# Nanobody mutations at the surface of a nuclear transport factor 2 family protein

The target, a nuclear transport factor 2 family protein from Sphingomonadales (possibly a single domain), is: MTNLTEFAQQWIDDWNSHVLERVLDHYSEDAEFRSPFAEKRTGNGIVKGKAALRNSWGPAFALRPNLKFTLKNCFVGHRTLAIHYSDELGREVIETLVFDENGKATFGSGCYA

The starting nanobody is: DVQLVESGGGLVQPGGSLRLSCAASGRSISDDAMGWFRQAPGKEREFVVAISSGGKSYDAVSLEGRFTISRDNAKNTVYLQINSLRPEDTAVYYCASTRLDSDFGGSVDGYFEYWGQGTLVTVSS

Folding the sequences together gives this model.
């Protein structure tokens, strides 16, 4: 696993490429994602499994063709990374990722200011 | 509000092609993002392809480029061209739309606001 600080920039670059599979390649098949905006789709804000992530994240690029994240800072814990970024709409977001021993993200949580 | 009606589904042989249509009414879709999803028997609905209001398309890489979305804003219609059909493409295909100026998503997650009733595509095994 590359340094988690380096991973934060890679995660941002992958989103900015608008190629969804570059982002998803970092996630395990059983990965869980939580977001207050995902609640409308799942009834509880939890998206589980890479197929469900693809269904949730794939449309974002068509909805926001100018999607662009800017890395502001990151914080590193035990197999845990918190990425502070802003999006092109000016939203400030903390994405917290937890990784398994093979370096795949198994958990993600989007938290908004 | 917009109403979406899919058509063009049917029974096709493997290796064949099919063009689905999605006619929109109630408002112009020229400022909407449009998408196609599908649901195979016993499976969850899955993303196939989407197109922005400006005409840039985004597809699921696992479908190997066999699915092409296009839009004709003058006819208020969106199309799905499906090539090299395989039995696993058997599904109900749904058209979806949402306005780009809607506040319906987070930084990474998208949401389509309006959905059609679907059209069945069956690929013989």
């Amino acid at each position: 696993m590359t340094n988690l600080t380096e991973f934060a920039q890679q995660w941002i670059d992958d989103w900015n490429s608008h190629v969804l599979e570059r982002v998803l390649d970092h996630y395990s098949e059983d990965a869980e994602f939580r977001s207050p905006f995902a609640e409308k789709r799942t009834g509880n804000g939890i998206v589980k499994g890479k197929a469900a992530l693809r269904n949730s994240w794939g449309p974002a690029f068509a909805l926001r063709p100018n999607l662009k994240f800017t890395l502001k800072n990151c914080f590193v814990g035990h197999r845990t990374l918190a990425i502070h970024y802003s999006d092109e709409l000016g939203r400030e977001v903390i994405e917290t990722l937890v990784f398994d021993e093979n370096g795949k993200a198994t958990f993600g949580s989007g938290c908004y200011a | 509000d917009v109403q979406l009606v899919e058509s063009g589904g049917g029974l096709v042989q493997p290796g064949g092609s099919l063009r689905l249509s999605c006619a929109a009414s109630g408002r112009s879709i020229s400022d909407d993002a449009m998408g196609w999803f599908r649901q195979a028997p016993g499976k969850e609905r899955e993303f196939v392809v989407a197109i922005s209001s400006g005409g840039k398309s985004y597809d699921a890489v696992s479908l190997e480029g066999r699915f092409t979305i296009s839009r004709d804003n003058a006819k208020n219609t969106v199309y799905l061209q499906i090539n090299s059909l395989r039995p696993e493409d058997t599904a109900v295909y749904y058209c979806a739309s949402t306005r780009l100026d809607s506040d319906f998503g987070g930084s990474v997650d998208g949401y389509f606001e309006y959905w059609g009733q679907g059209t069945l595509v069956t690929v013989s095994s």

The site centres on the target's helical stretch from Asn55 to Leu63, which the nanobody meets with its framework and all three CDRs. CDR3 also reaches target Trp15, Ser35, Arg41, Arg64 and Arg91. Numbering is sequential along each chain, without an antibody scheme.

All structures and binding outcomes here are computed predictions, and none comes from an assay. Each step mutates the best design so far and is compared with it, and its mutations are discarded unless stated otherwise. Mutated residues belong to the binder, and their contact partners to the target.

## Step 1: Tyr58Asn, Tyr111Arg, Phe112His

Tyr58 in CDR2 rests on Phe61 and Ala62, while in CDR3 Tyr111 lies against Arg41 and Phe112 against Pro59. Predicted affinity decreases sharply, and no reliable pose emerges. Making three aromatic positions more polar probably costs too much packing.

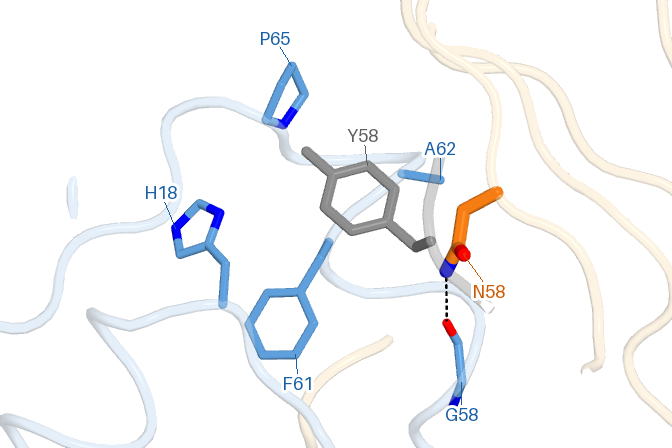
Tyr58Asn near target Phe61 and Ala62, with the old side chain gray, the new orange and target residues blue. These views use one predicted model apiece and draw its polar contacts as dashes; only those that persist from model to model count as bonds in the text.

## Step 2: Ile29Phe, Asp101Arg, Gly105Glu

Ile29 in CDR1 and Asp101 in CDR3 lack stable contacts, and the Gly105 backbone hydrogen-bonds to Arg91. Computed binding goes up greatly, and all three mutations are kept. Glu105 lies against target Phe37 and forms a salt bridge with Lys40, while binder Phe104 gains Arg64 and Leu89. Phe29 and Arg101 make no lasting contact, so Glu105 is a plausible contributor, though its effect is not isolated.

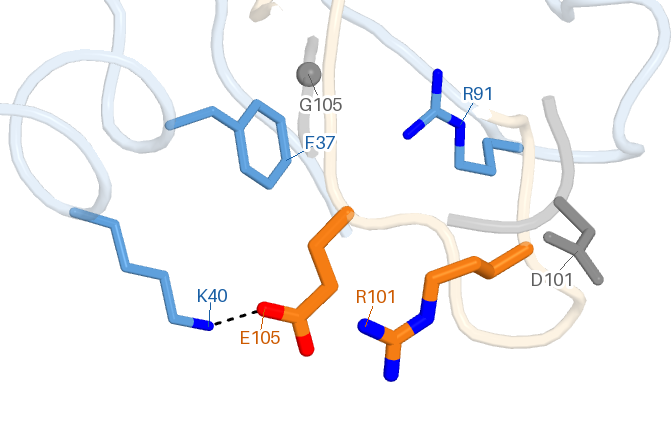
Gly105Glu and Asp101Arg with target Phe37, Lys40 and Arg91, the old binder superposed on the new pose.

## Step 3: Arg99Tyr, Ser107Asn, Tyr111Asp

In CDR3, Arg99 grazes Leu63 and Tyr111 meets Arg41. Ser107 touches target Phe37 and hydrogen-bonds to Tyr112 and, through its backbone, Arg64. The modelled interaction gets much weaker. Asp111 gains a salt bridge with Arg41, but Asn107 keeps only Phe37, suggesting that the charge pair cannot offset the lost contacts.

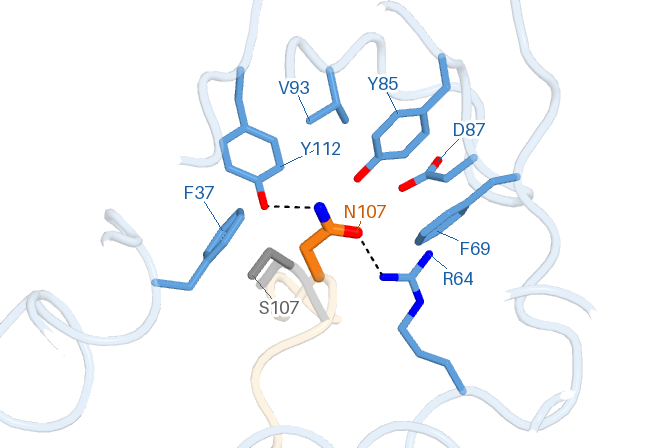
Ser107Asn among target Phe37, Arg64 and Tyr112.

## Step 4: Ser107Ala, Asp109Glu, Phe112Asn

Ser107 hydrogen-bonds to Tyr112, Asp109 pairs with Arg41, and Phe112 covers Pro59. Predicted affinity decreases. Ala107 loses Tyr112, the longer Glu109 trades its salt bridge for Phe33 and Ser35, and Asn112 hardly reaches the proline. Any of these could contribute.

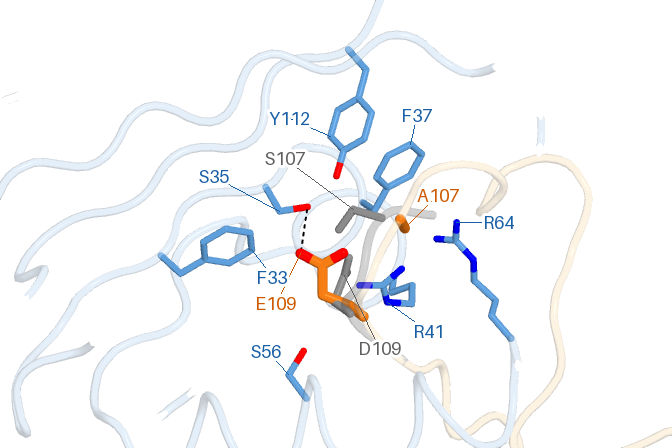
Asp109Glu and Ser107Ala near target Ser35, Arg41 and Tyr112.

## Step 5: Ser52Asn, Val108Leu, Phe112Leu

Ser52 in CDR2 touches Ala62 and Pro65, Val108 nestles among Trp15, Trp57 and Phe69, and Phe112 covers Pro59. Computed binding falls steeply, leaving no dependable pose. Although both leucines preserve hydrophobicity, shape may matter as much.

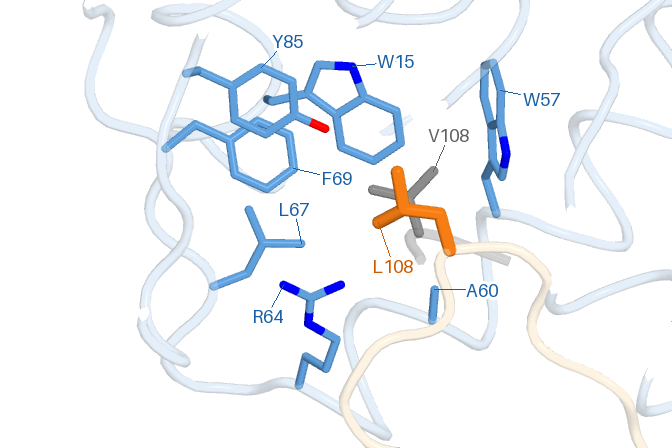
Val108Leu beside target Trp15, Trp57 and Phe69.

## Step 6: Glu105Asp, Ser107Tyr, Phe112Asn

These positions supply the Lys40 salt bridge, hydrogen bonds to Arg64 and Tyr112, and packing on Pro59. The modelled interaction weakens considerably. All those contacts disappear, although Tyr107 still lies against target Phe37 and Tyr112. Aspartate may be too short to reach the lysine.

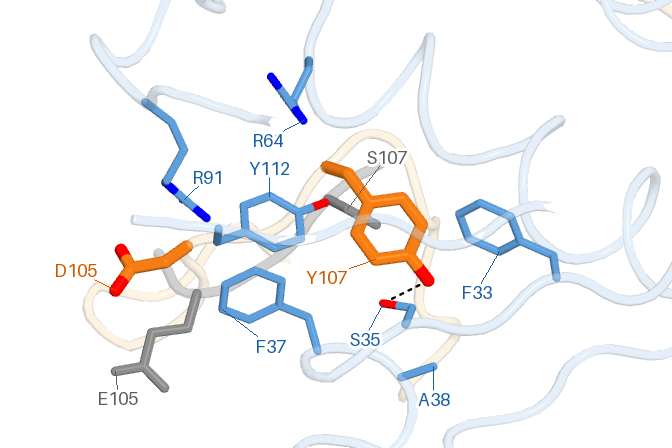
Ser107Tyr and Glu105Asp near target Phe37, Arg64 and Tyr112.

## Step 7: Phe29Ile, Thr98Asp, Glu105Gly

Phe29 has no stable partner, Thr98 in CDR3 touches Leu63, and Glu105 engages target Phe37 and Lys40. A large decrease in predicted affinity follows. Gly105 offers only a backbone bond to Arg64, and Asp98 scarcely meets Leu63. Both the lost salt bridge and a charge beside leucine could be costly.

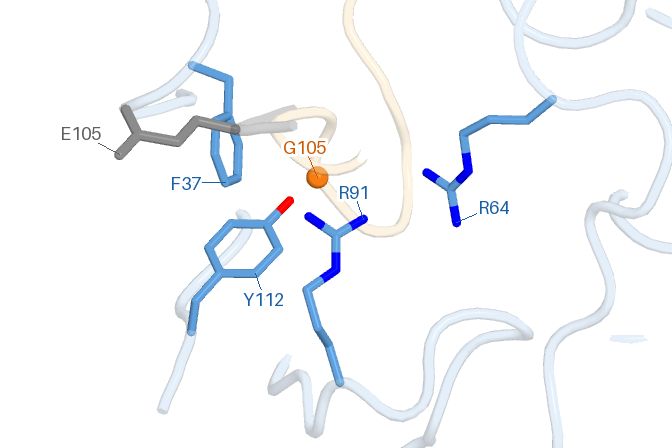
Glu105Gly near target Phe37 and Arg64, the old binder superposed on the new pose.

## Step 8: Gly54Ser, Glu105Pro, Val108Ile

Gly54 in CDR2 makes no lasting contact, Glu105 pairs with Lys40, and Val108 occupies the aromatic pocket. Computed binding goes down. Ile108 adds Phe33 and Pro105 meets Arg91, but the salt bridge goes and binder Phe104 leaves Leu63, Arg64 and Leu89. Proline may reshape the loop.

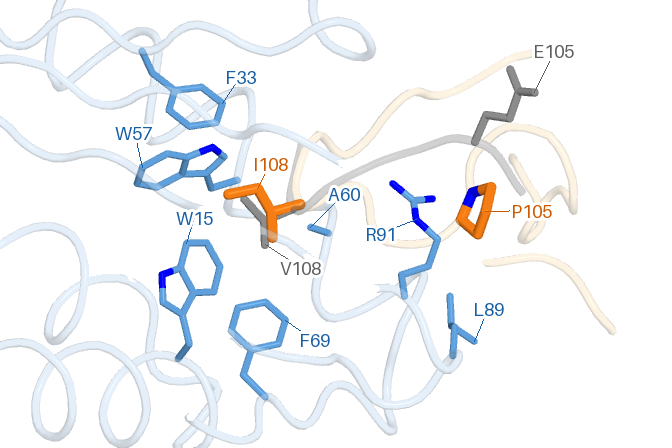
Val108Ile and Glu105Pro with target Trp15, Trp57 and Arg91.

## Step 9: Ala33Ser, Leu100Ile, Gly106Tyr

Ala33 in CDR1 touches Ala62, Leu100 brushes Leu63, and the Gly106 backbone bonds to Arg91. The modelled interaction gets weaker. Tyr106 packs against target Phe37, Arg91 and Tyr112, yet the backbone bond is lost and binder Ser52 leaves Ala62 and Pro65. The added bulk may unseat the binder.

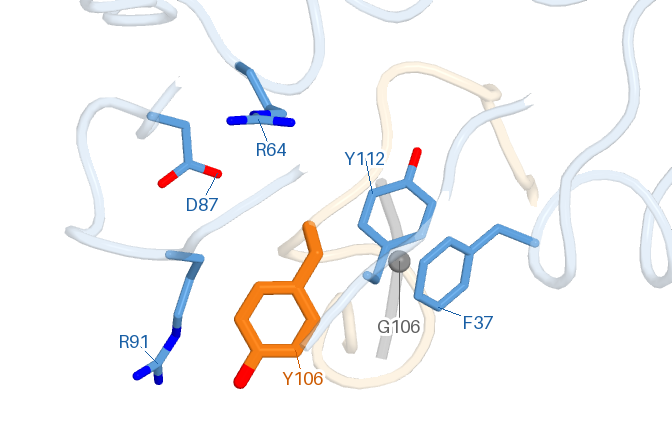
Gly106Tyr near target Phe37, Arg91 and Tyr112, the old binder superposed on the new pose.

## Step 10: Phe104Tyr, Ser107Tyr, Val108Ile

Phe104 contacts Leu63, Arg64, Leu89 and Arg91, Ser107 bonds to Tyr112, and Val108 sits in its pocket. Predicted affinity decreases. Ile108 keeps the same partners, but Tyr104 holds none and binder Glu105 loses Lys40. The larger side chains may crowd the loop.

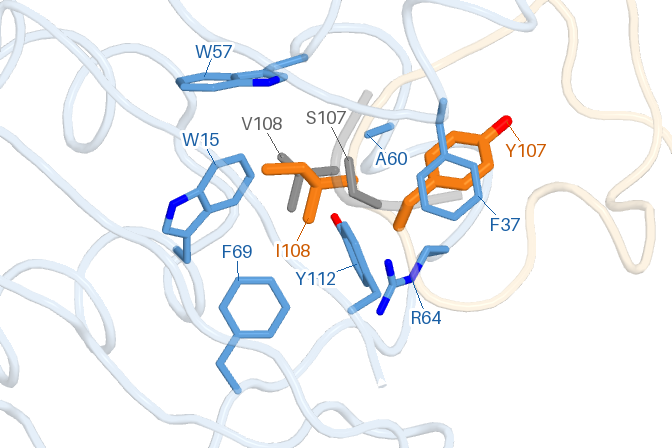
Val108Ile and Ser107Tyr among target Trp15, Trp57, Phe37 and Tyr112.

## Step 11: Ile51Phe, Ser107Asp, Gly110Asn

Ile51 in CDR2 skims Ala62, Ser107 bonds to Tyr112, and Gly110 shares a backbone-to-backbone hydrogen bond with Ser56. Computed binding drops markedly. Asp107 loses Tyr112, while Asn110 bonds to the Ser56 backbone and presses on Pro59 and Leu63. Binder Ala33 and Ser52 lose Ala62, perhaps because the new side chain pushes the helix away.

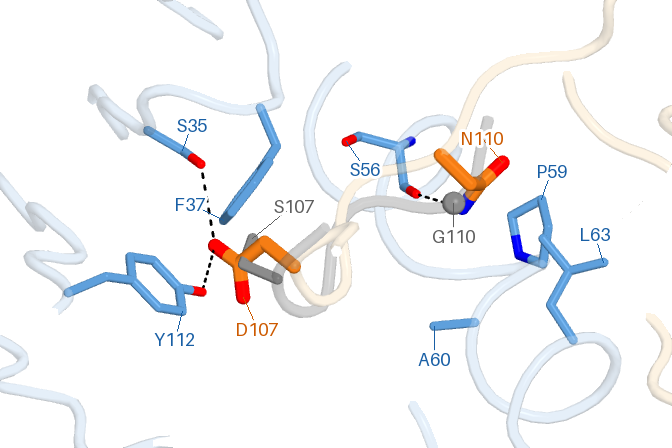
Ser107Asp and Gly110Asn near target Tyr112, Ser56 and Pro59.

## Step 12: Ile51Asn, Leu100Asp, Asp109Leu

Ile51 and Leu100 lightly touch Ala62 and Leu63, respectively, and Asp109 pairs with Arg41. The modelled interaction becomes far weaker. The pose shifts, and Leu109 lies against Ala38. Leucine cannot replace the salt bridge, which may have helped position the loop.

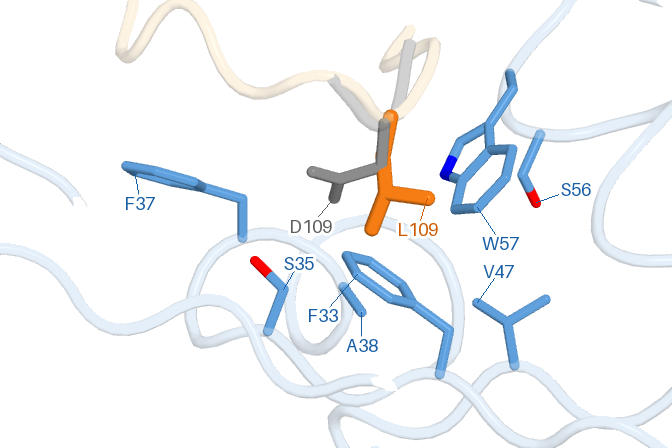
Asp109Leu near target Ser35, Phe37 and Ala38.

## Step 13: Ser52Phe, Phe104Asp, Glu105Gln

Ser52 meets Ala62 and Pro65, Phe104 lies between Leu63 and Leu89, and Glu105 pairs with Lys40. Predicted affinity decreases greatly, and the complex cannot be modelled with confidence. Crowding at 52, lost hydrophobic packing at 104 and lost charge at 105 are all possible causes.

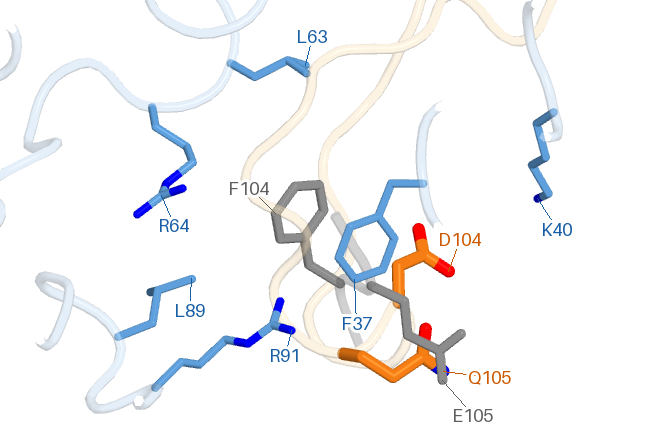
Glu105Gln and Phe104Asp with target Lys40, Leu63 and Leu89.

## Step 14: Thr98Phe, Phe104Tyr, Ser107Gly

Thr98 touches Leu63, Phe104 spans Leu63, Arg64, Leu89 and Arg91, and Ser107 engages target Phe37, Tyr112 and Arg64. Computed binding goes up, and these mutations are carried forward. Phe98 rests on Leu63, Tyr104 retains only Leu89, and Gly107 only its backbone bond to Arg64. Even the Lys40 salt bridge fades, so the contacts do not explain the gain. Phenylalanine may cover Leu63 better, or glycine may relax the loop.

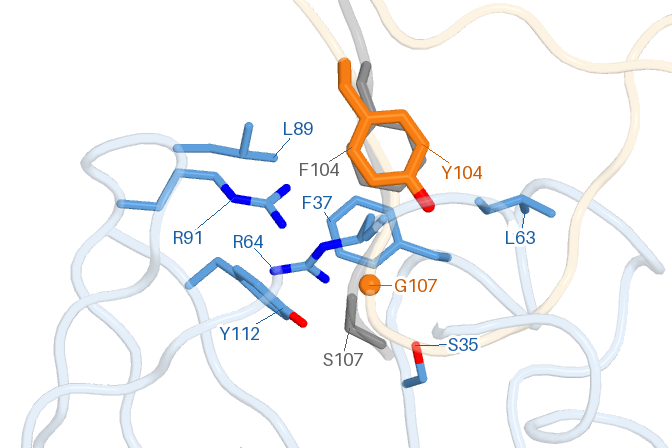
Ser107Gly and Phe104Tyr near target Arg64, Leu89 and Tyr112.

## Step 15: Glu105Asp, Gly106Ile, Asp109Asn

Glu105 now only brushes target Phe37 and Lys40, Gly106 bonds to Arg91, and Asp109 sits loosely near Ser35, Arg41 and Ser56. The modelled interaction gets much weaker. Ile106 keeps the backbone bond and adds Arg64, and Asn109 hydrogen-bonds to both serines. Since contacts increase, loop strain or lost negative charge may be responsible.

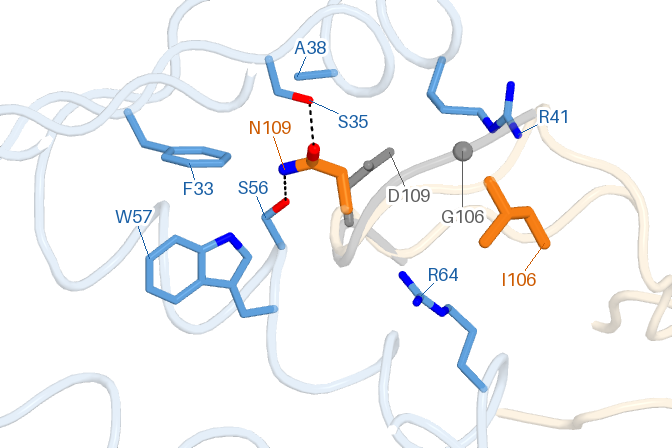
Asp109Asn and Gly106Ile near target Ser35, Ser56 and Arg64.

## Step 16: Tyr58Ser, Tyr104Ser, Asp109Ser

Tyr58 covers Phe61 and Ala62, Tyr104 meets Leu89, and Asp109 lies near Arg41. Predicted affinity decreases steeply. Ser58 bonds to the target Gly58 backbone and Ser109 to Arg41 and Ser56, while Ser104 has no stable partner. The new hydrogen bonds apparently cannot replace two rings and a charge.

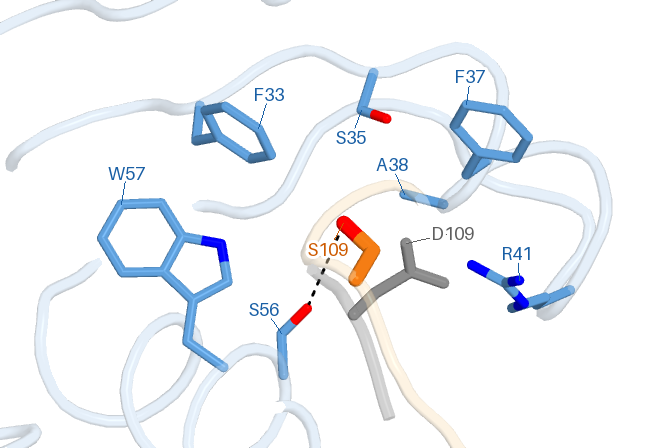
Asp109Ser near target Ala38, Arg41 and Ser56.

## Step 17: Ala33Val, Gly106Ile, Asp109Ala

Ala33 touches Leu63, Gly106 bonds to Arg91, and Asp109 remains loosely engaged near Arg41. Computed binding goes down substantially. Val33 adds Ala62, Ile106 adds Leu63 and Arg64, and Ala109 meets Ala38. As in step 15, extra packing accompanies a loss, again implicating the missing glycine or aspartate.

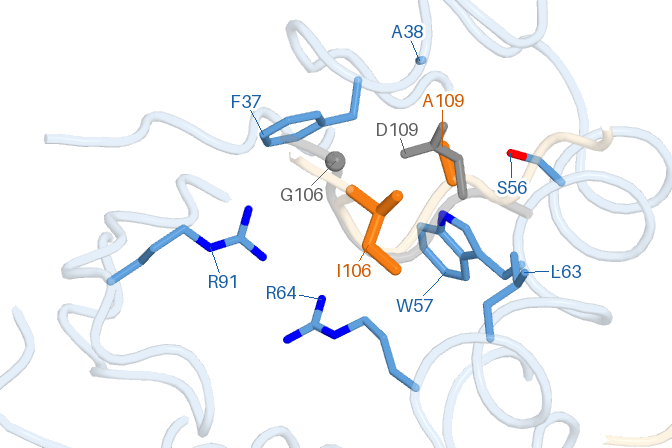
Asp109Ala and Gly106Ile near target Ala38, Leu63 and Arg64.

## Step 18: Ala33Trp, Tyr58Leu, Gly110Thr

Ala33, Tyr58 and Gly110 line the target helix at Leu63, Phe61 and Ala62, and Ser56, respectively. The modelled interaction is far weaker, with no trustworthy pose. Enlarging two small residues probably obstructs close approach.

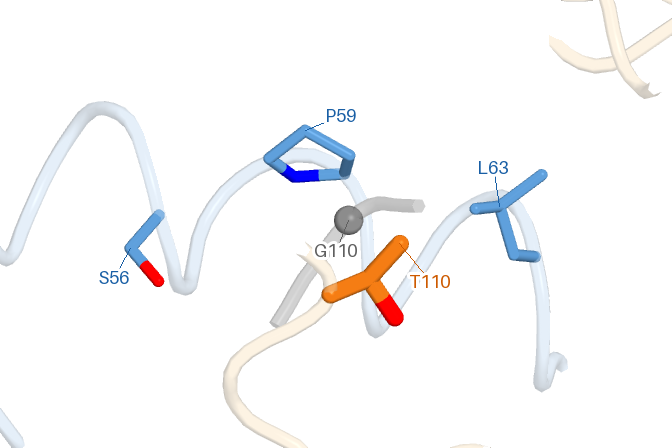
Gly110Thr beside target Ser56, Pro59 and Leu63.

## The final design and the target's preferences

The best design overall comes from step 14: DVQLVESGGGLVQPGGSLRLSCAASGRSFSDDAMGWFRQAPGKEREFVVAISSGGKSYDAVSLEGRFTISRDNAKNTVYLQINSLRPEDTAVYYCASFRLRSDYEGGVDGYFEYWGQGTLVTVSS

It carries Ile29Phe, Thr98Phe, Asp101Arg, Phe104Tyr, Gly105Glu and Ser107Gly. Its modelled interface is confident, and its predicted affinity is far above that of the start.

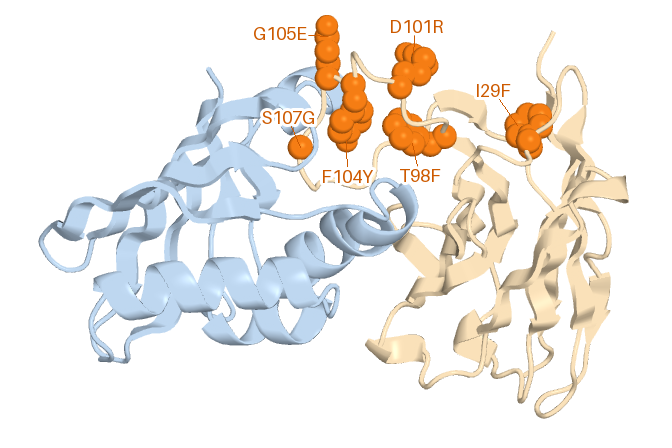
The final complex, with the target pale blue, the binder pale orange and side chains that differ from the start as orange spheres.

Because mutations came in threes, preferences at single positions remain inferences. The predictions favor aromatic cover for the target helix: binder Phe47 and Phe112 on Pro59, Tyr58 on Phe61 and Ala62, and Phe98 on Leu63. Binder Tyr104 and Tyr111 extend that cover to Leu89 and Arg41, and Val108 suits the pocket at Trp15 and Trp57.

They also favor small residues at binder positions 33 and 52, and glycines at 106, 107 and 110, whose backbones bond to target Arg91, Arg64 and Ser56. Binder Glu105 and Asp109 are worth keeping near target Lys40 and Arg41, even without persistent salt bridges. The changes to avoid are bulk at the small positions, larger residues at 108, and trading aromatic packing or either of those acids for new hydrogen bonds.